# Mutating a minibinder against MPT53

The target is soluble secreted antigen MPT53 from Mycobacterium: MLWFWTPWCPFCNAEAPSLSQVAAANPAVTFVGIATRADVGAMQSFVSKYNLNFTNLNDADGVIWARYNVPWQPAFVFYRADGTSTFVNNPTAAMSQDELSGRVAALTS

The starting design is a helical minibinder of 84 residues: SEREFLKAVARQLLWFAEYLLDRVDDDEDKEILKLIIKALKAILKAVDDDDDDDEDIIAALRTVVKDSRSKLAKIWERYKAAQQ

Structure prediction before any mutation:
């Protein structure tokens, strides 16, 4: 799955603990964070603060964000085994851990 | 602190409202977005001018943020549905 975030976004900060816990609970699912519009130091501090033990990319030029038509963070792309995906984007709220866990669990069934 | 959290949310919502104003086709939603932008700018200025943890100002910030979030979420869902 993909997670689009910035270190200054309050919703990204609010959901990051859930990302850490759900990623740790689901080792069969590949998590990739895609950050943009911030200093690399701020991105690194964010990853350290929330113990994000999965790959996080700096999309400094915004090319990946543009490719997925992500206007604002947070956003998610959940890839299923058949190659289909679901795009979830709500810039007005953090995703709850229950919703994230349920969506991630569905990817390995 | 709640004050700094609510300010950060207000800034996020302001940027998102401005993004949507340039893209939404529905005239009613455009008018709601203009009002949201005006309200968020006004409350952020009021909070910045008041350097204290004034409970009345923080309560107003909380109310504007809550109302703006609700309205933006609905406009966003309508916009996404229209883009299918």
């Amino acid at each position: 799955m993909l997670w689009f975030w910035t270190p200054w976004c309050p919703f990204c900060n609010a959901e990051a603990p859930s990302l850490s816990q759900v990623a740790a609970a689901n080792p069969a699912v590949t998590f990739v964070g895609i950050a943009t519009r911030a200093d690399v130091g701020a991105m690194q501090s964010f990853v350290s603060k929330y113990n994000l033990n999965f790959t996080n990319l700096n999309d400094a030029d915004g090319v990946i964000w543009a490719r997925y038509n992500v206007p604002w963070q947070p956003a998610f792309v959940f890839y299923r085994a058949d190659g289909t995906s679901t795009f979830v984007n709500n810039p007005t709220a953090a995703m709850s851990q229950d919703e994230l866990s349920g969506r991630v669990a569905a990817l390995t069934s | 602190s709640e004050r700094e959290f609510l300010k950060a949310v207000a800034r996020q919502l302001l940027w998102f409202a401005e993004y949507l104003l340039d893209r939404v086709d529905d005239d009613e939603d455009k008018e709601i977005l203009k009002l949201i932008i005006k309200a968020l700018k006004a409350i952020l200025k009021a909070v910045d001018d008041d350097d204290d943890d004034d409970e009345d100002i923080i309560a107003a910030l909380r109310t504007v943020v809550k109302d703006s979030r609700s309205k933006l979420a609905k406009i966003w869902e309508r916009y996404k549905a229209a883009q299918q």

The site on the target consists mostly of loops, which carry W8, C9, P71, W72, Q73, P74, P91 and T92. A helix adds P10 and F11, and a strand adds N89.

All structures and binding effects described here are computed, not measured. Mutations are always in the binder, and each variant is compared with the baseline, the best design up to that point. The first baseline is the starting design, which has no reliably predicted position on the target.

## V9A+L13M+R69M

Should V9A+L13M+R69M be avoided? Yes, predicted binding drops. In helix 1, valine shrinks to alanine and leucine becomes a more flexible methionine, while helix 3 loses a positive charge. Neither design docks convincingly, so contacts cannot explain the drop. The starting design remains the baseline.

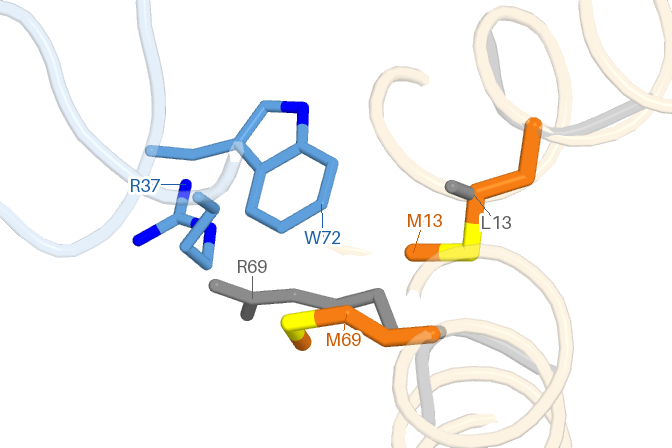
R69M and L13M near target R37 and W72, with the old binder laid onto the new pose; in close-ups, old side chains are gray, new ones orange and target residues blue. Only one of the repeated predictions is pictured each time, with dashes for its possible hydrogen bonds; the text goes by what most predictions agree on, which may be fewer bonds.

## Q12D

Does the Q12D variant bind more tightly than the baseline? No, it is predicted to bind less tightly. A neutral glutamine in helix 1 becomes a shorter, negatively charged aspartate, which is generally less favorable in helices. With both poses uncertain, the cause stays open, and the mutation is dropped.

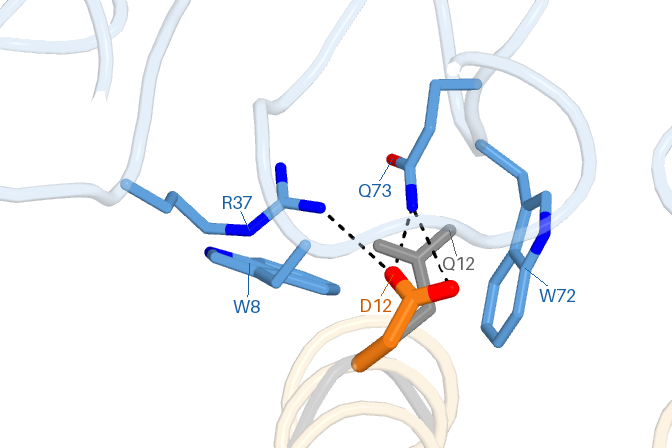
Q12D near target W8, R37, W72 and Q73, with the old binder laid onto the new pose.

## W76F

Would W76F hurt the binder's grip? No, it is expected to improve it. The binder now takes a well-defined position, with F76 in helix 3 resting against target P71, N89 and P91. Aromatic rings pack well against prolines, and phenylalanine may fit a space where tryptophan is too bulky. W76F becomes the baseline.

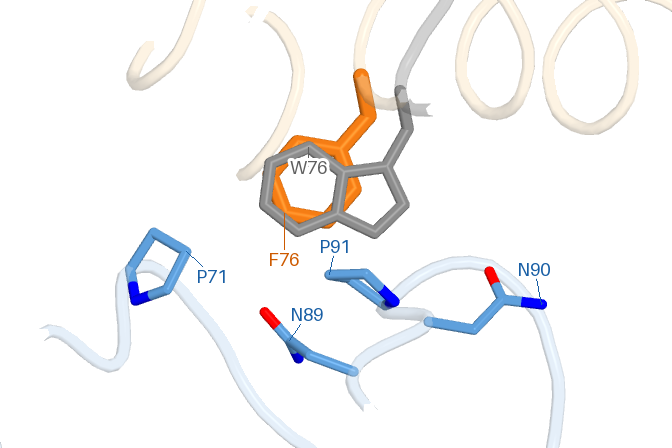
W76F with target P71, N89, N90 and P91.

## K80R

Should K80R be avoided? Not necessarily; its computed effect is about neutral. Binder K80, in helix 3, donates a hydrogen bond to the backbone of target N89, and arginine does the same. Either long, positive side chain appears able to do the job. The baseline keeps lysine.

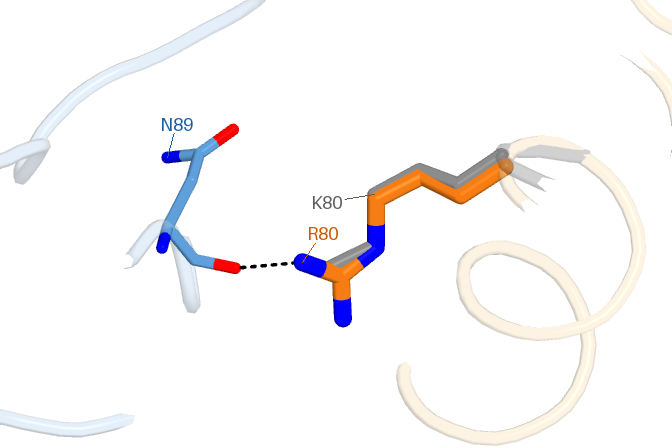
K80R beside target N89.

## F5Y+Q12L+R69M

Does F5Y+Q12L+R69M bind more tightly than the baseline? No, far less tightly in the prediction, and it is set aside. In the baseline, binder F5 only grazes target P10. Binder Q12 lies against target P10 and F11 and hydrogen-bonds to W72, Q73 and the backbone of Q73 and P91. Binder R69 leans on target F11 and bonds to the backbone of T92.

The variant has no dependable pose. Leucine and methionine cannot reproduce those hydrogen bonds, a plausible cause, although no single mutation can be blamed.

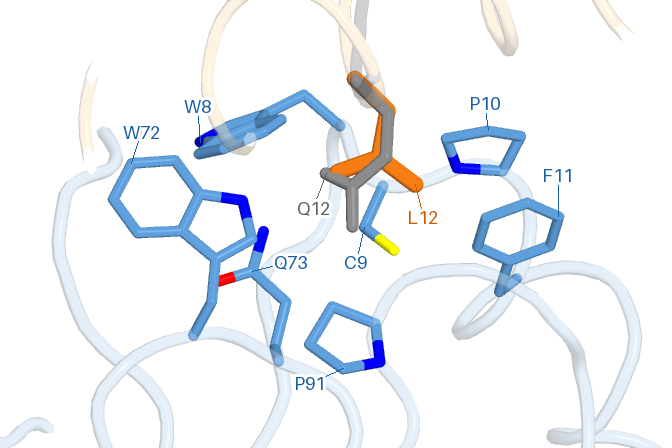
Q12L near target P10, F11, W72, Q73 and P91, with the variant laid onto the earlier pose.

## V9S+Q12N+F16S

Would V9S+Q12N+F16S hurt the grip? Yes, it greatly weakens modelled binding. Along helix 1 of the baseline, V9 touches target P10 and F11, and F16 covers target W72, P91 and T92. The serines remove much of that nonpolar surface, while asparagine may be too short for the hydrogen bonds of binder Q12. Together the mutations leave the pose uncertain, and none is kept.

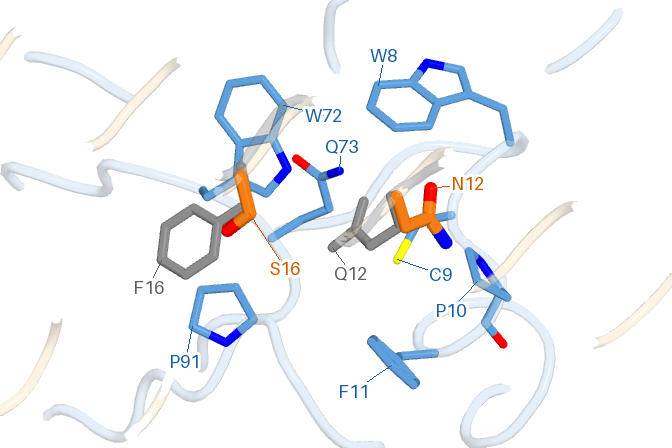
Q12N and F16S near target P10, F11, W72, Q73 and P91, with the variant superposed on the earlier pose.

## Q12N+L13P+F16W

Is Q12N+L13P+F16W a combination to avoid? Yes, predicted binding falls sharply, and no clear pose remains. Binder L13 sits against target T92 in the baseline, and a proline there could distort helix 1. Position 12 also loses reach, and position 16 gains a bulkier ring. Any of these might contribute. The baseline stands.

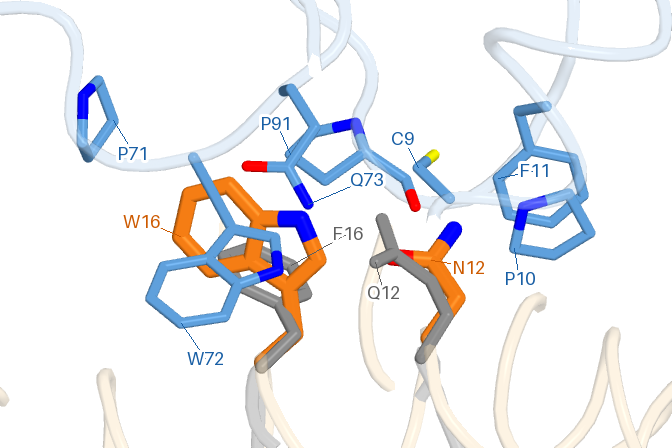
Q12N and F16W near target F11, P71, W72, Q73 and P91, with the variant laid onto the earlier pose.

## R69N

Does R69N give tighter binding than the baseline? No, the computed binding is weaker, and the binder's placement becomes unreliable. Arginine lies along target F11 while reaching the backbone of target T92. Asparagine can also donate hydrogen bonds, but it is probably too short to span that distance. R69 stays.

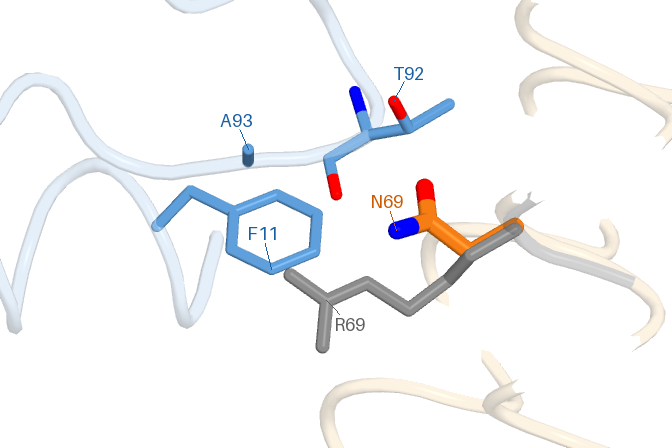
R69N with target F11, T92 and A93, the variant superposed on the earlier pose.

## V9F

Would V9F loosen the binder's hold? No, predicted binding holds about steady. Binder V9 contacts target P10 and F11, whereas F9 meets target W72 in a different pose. The larger ring seems to favor another arrangement without a net gain, so similar outcomes need not mean similar interfaces. The baseline keeps valine.

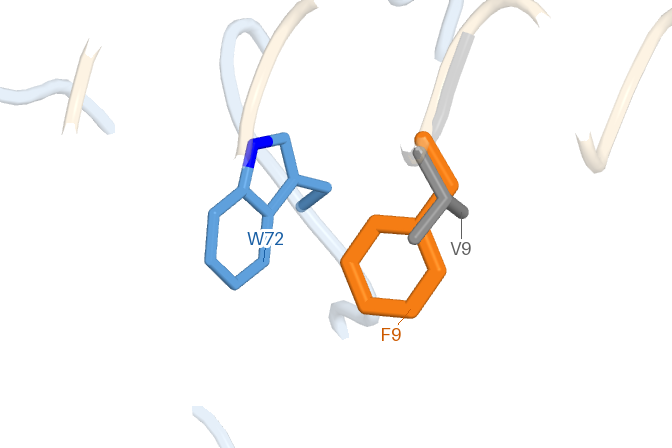
V9F beside target W72, with the old binder laid onto the new pose.

## R69L

Should R69L be avoided? Yes, modelled binding drops steeply, and the binder has no settled position. Leucine could in principle pack against target F11, but its side chain cannot bond to the backbone of target T92. Taken with R69N, this suggests that the position needs both length and a hydrogen-bond donor. Arginine is retained.

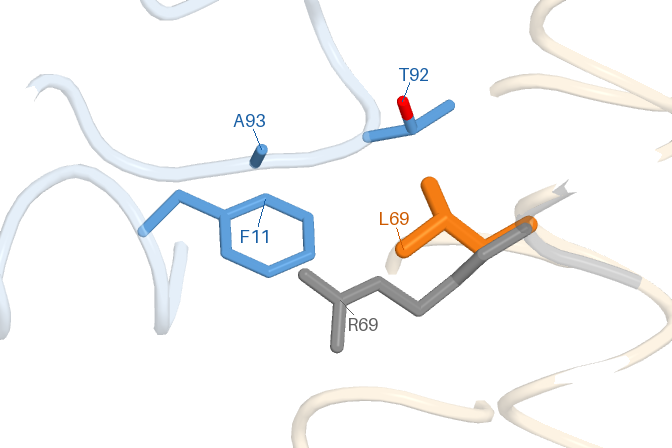
R69L with target F11, T92 and A93, the variant laid onto the earlier pose.

## F76N

Does the F76N variant bind more tightly than the baseline? No, it is expected to bind far less tightly. A small polar amide replaces the ring that rests on target P71, N89 and P91, and the pose becomes doubtful. Since tryptophan also does worse here, the patch appears to prefer a nonpolar ring of moderate size. F76 stays.

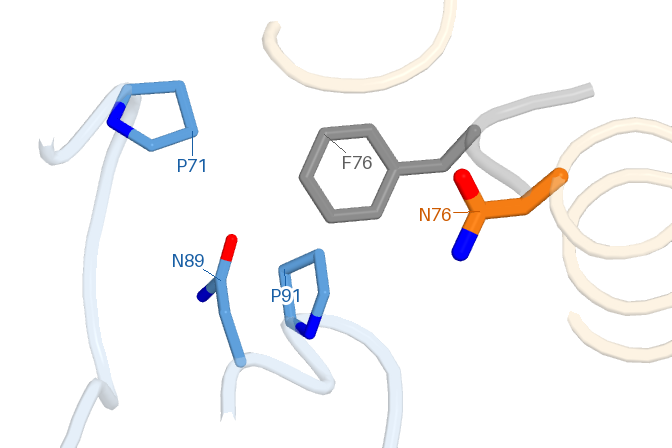
F76N with target P71, N89 and P91.

## Q12Y

Would Q12Y hurt the grip? No, it improves predicted binding greatly. Like glutamine, tyrosine touches target P10 and F11 and hydrogen-bonds to W72 and the backbone of Q73 and P91. It gives up glutamine's other bond to Q73, but its packing extends to target W8, C9, W72 and P91.

Nearby, binder A8, V9 and L13 lose their packing against target P10, F11 and T92, respectively. A ring that fills the site while offering a polar tip apparently outweighs those losses. The baseline is now Q12Y+W76F.

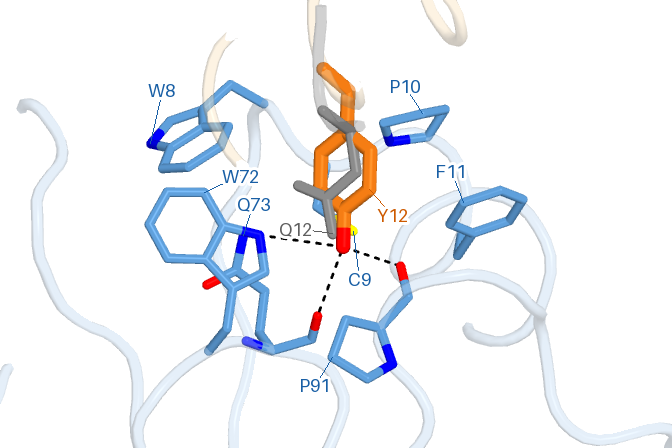
Q12Y among target W8, C9, P10, F11, W72, Q73 and P91.

## W15D

Should W15D be avoided? Not necessarily; the prediction is about unchanged. Binder W15, in helix 1, contacts target W8 and W72, while aspartate reaches only W72. Tolerance of so drastic a change suggests that this tryptophan's contact with W8 adds little. The baseline keeps W15.

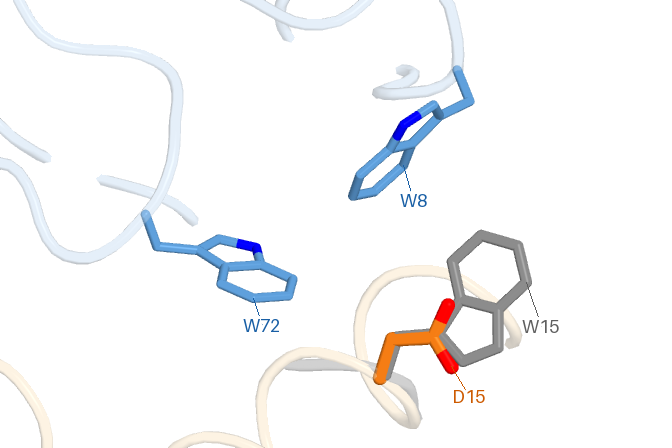
W15D with target W8 and W72.

## Y12S+W15I+F16L

Does Y12S+W15I+F16L bind more tightly than the baseline? No, its computed binding is far weaker. Binder S12 has none of tyrosine's hydrogen bonds and touches only target P10. Position 15 loses target W8, and position 16 loses target T92. New contacts from binder V9 to target F11 and binder F76 to target W72 do not compensate. Position 12 changes most, but three rings disappear together, so their shares are unknown. The variant is discarded.

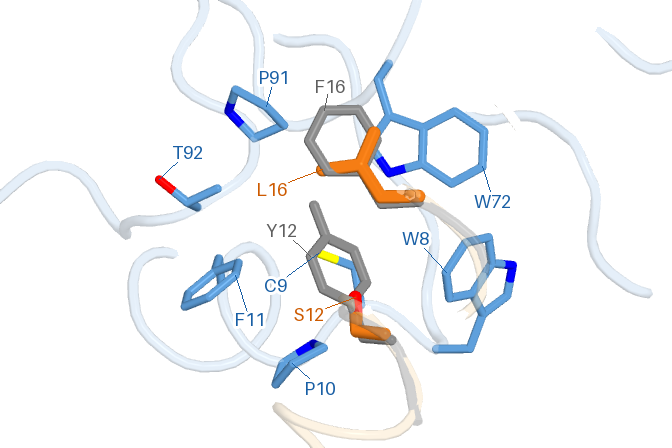
Y12S and F16L with target W8, P10, F11, W72, P91 and T92.

## K34R

Would K34R weaken the binder's hold? No, binding is expected to stay about level. This helix 2 position makes no lasting contact with the target as either lysine or arginine, and its charge is preserved. The baseline is unchanged.

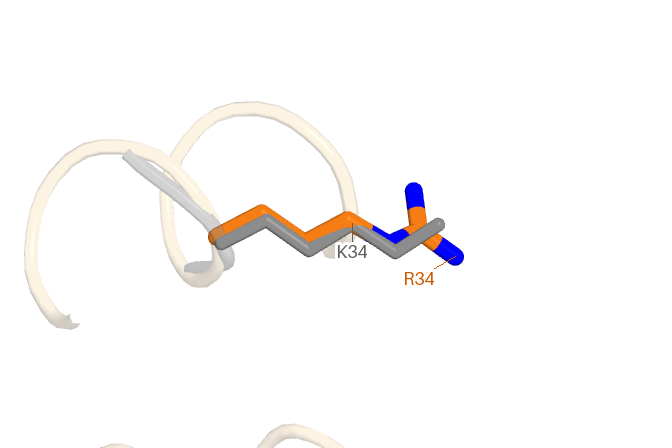
K34R, with no target residue near enough to draw.

## F16A

Should F16A be avoided? Yes, predicted binding drops a long way. Alanine removes the ring that lies against target W72, P91 and T92, and the binder no longer docks reliably. This lone mutation isolates position 16, suggesting that its nonpolar bulk helps seat helix 1. F16 is retained.

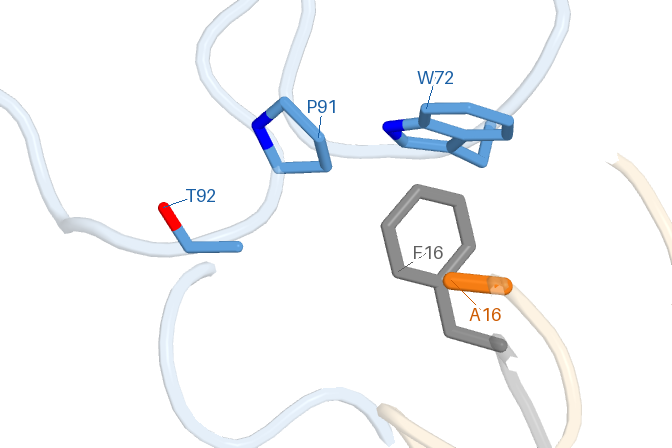
F16A with target W72, P91 and T92.

## F5Y+L13F+Y19F

Does F5Y+L13F+Y19F bind more tightly than the baseline? Yes, it is predicted to. All three mutations lie in helix 1. Binder Y5 remains marginal, brushing target F11 as well as P10. Where L13 only skims target T92, F13 packs against both T92 and F11. Binder F19 keeps tyrosine's contacts with target P71 and W72 but loses its hydrogen bond to the P71 backbone.

Elsewhere, binder Y79 gains contact with target P71, while binder F16 and R69 stop packing against target T92 and F11, respectively. Fuller packing at position 13 may help, but no variant separates the three mutations. All are carried forward.

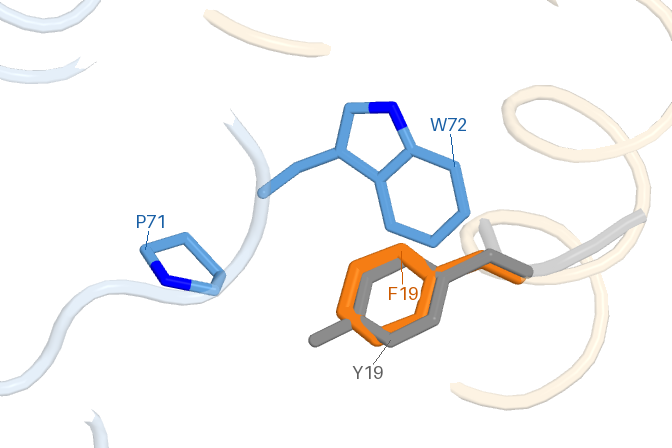
Y19F with target P71 and W72.

## F5Y+Q12Y+L13F+Y19F+W76F

These mutations together give the best design overall, which has a confidently modelled interface and far better predicted binding than the start: SEREYLKAVARYFLWFAEFLLDRVDDDEDKEILKLIIKALKAILKAVDDDDDDDEDIIAALRTVVKDSRSKLAKIFERYKAAQQ

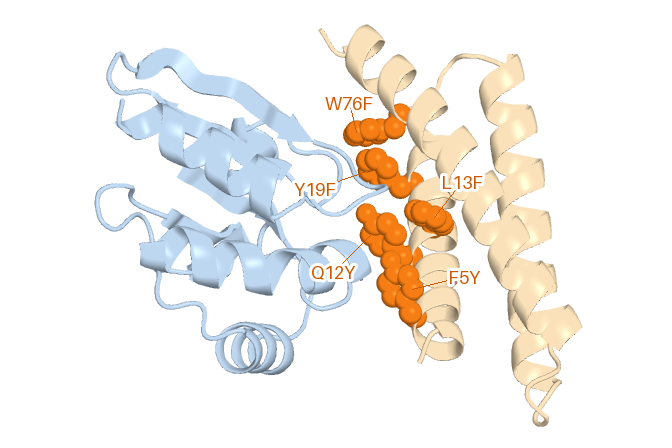
The whole final complex, with the target pale blue, the binder pale orange and side chains that differ from the start as orange spheres.

What does MPT53 want from a binder? The predictions favor aromatic side chains laid against its prolines and aromatic rings, supported by hydrogen bonds to its backbone. On binder helix 1, they favor tyrosine at 12, which packs among target W8, C9, P10, F11, W72 and P91 while bonding to W72 and the backbone of Q73 and P91. They also favor phenylalanine at 16, against target W72 and P91. Binder F13 and F19 extend this surface, though they are supported only as a group with Y5.

On helix 3, the predictions favor phenylalanine at 76, against target P71, N89 and P91, and arginine at 69, reaching the backbone of target T92. Either lysine or arginine serves at 80. Binder A73 and Y79 also touch the target but are untested, and positions 9, 15 and 34 tolerate the single mutations tried.

The predictions argue against trimming position 16 to alanine, placing tryptophan or asparagine at 76, replacing R69 with asparagine or leucine, or stripping the rings from 12, 15 and 16 together. Short polar residues at 12 also fare poorly wherever they appear, although mostly alongside other mutations.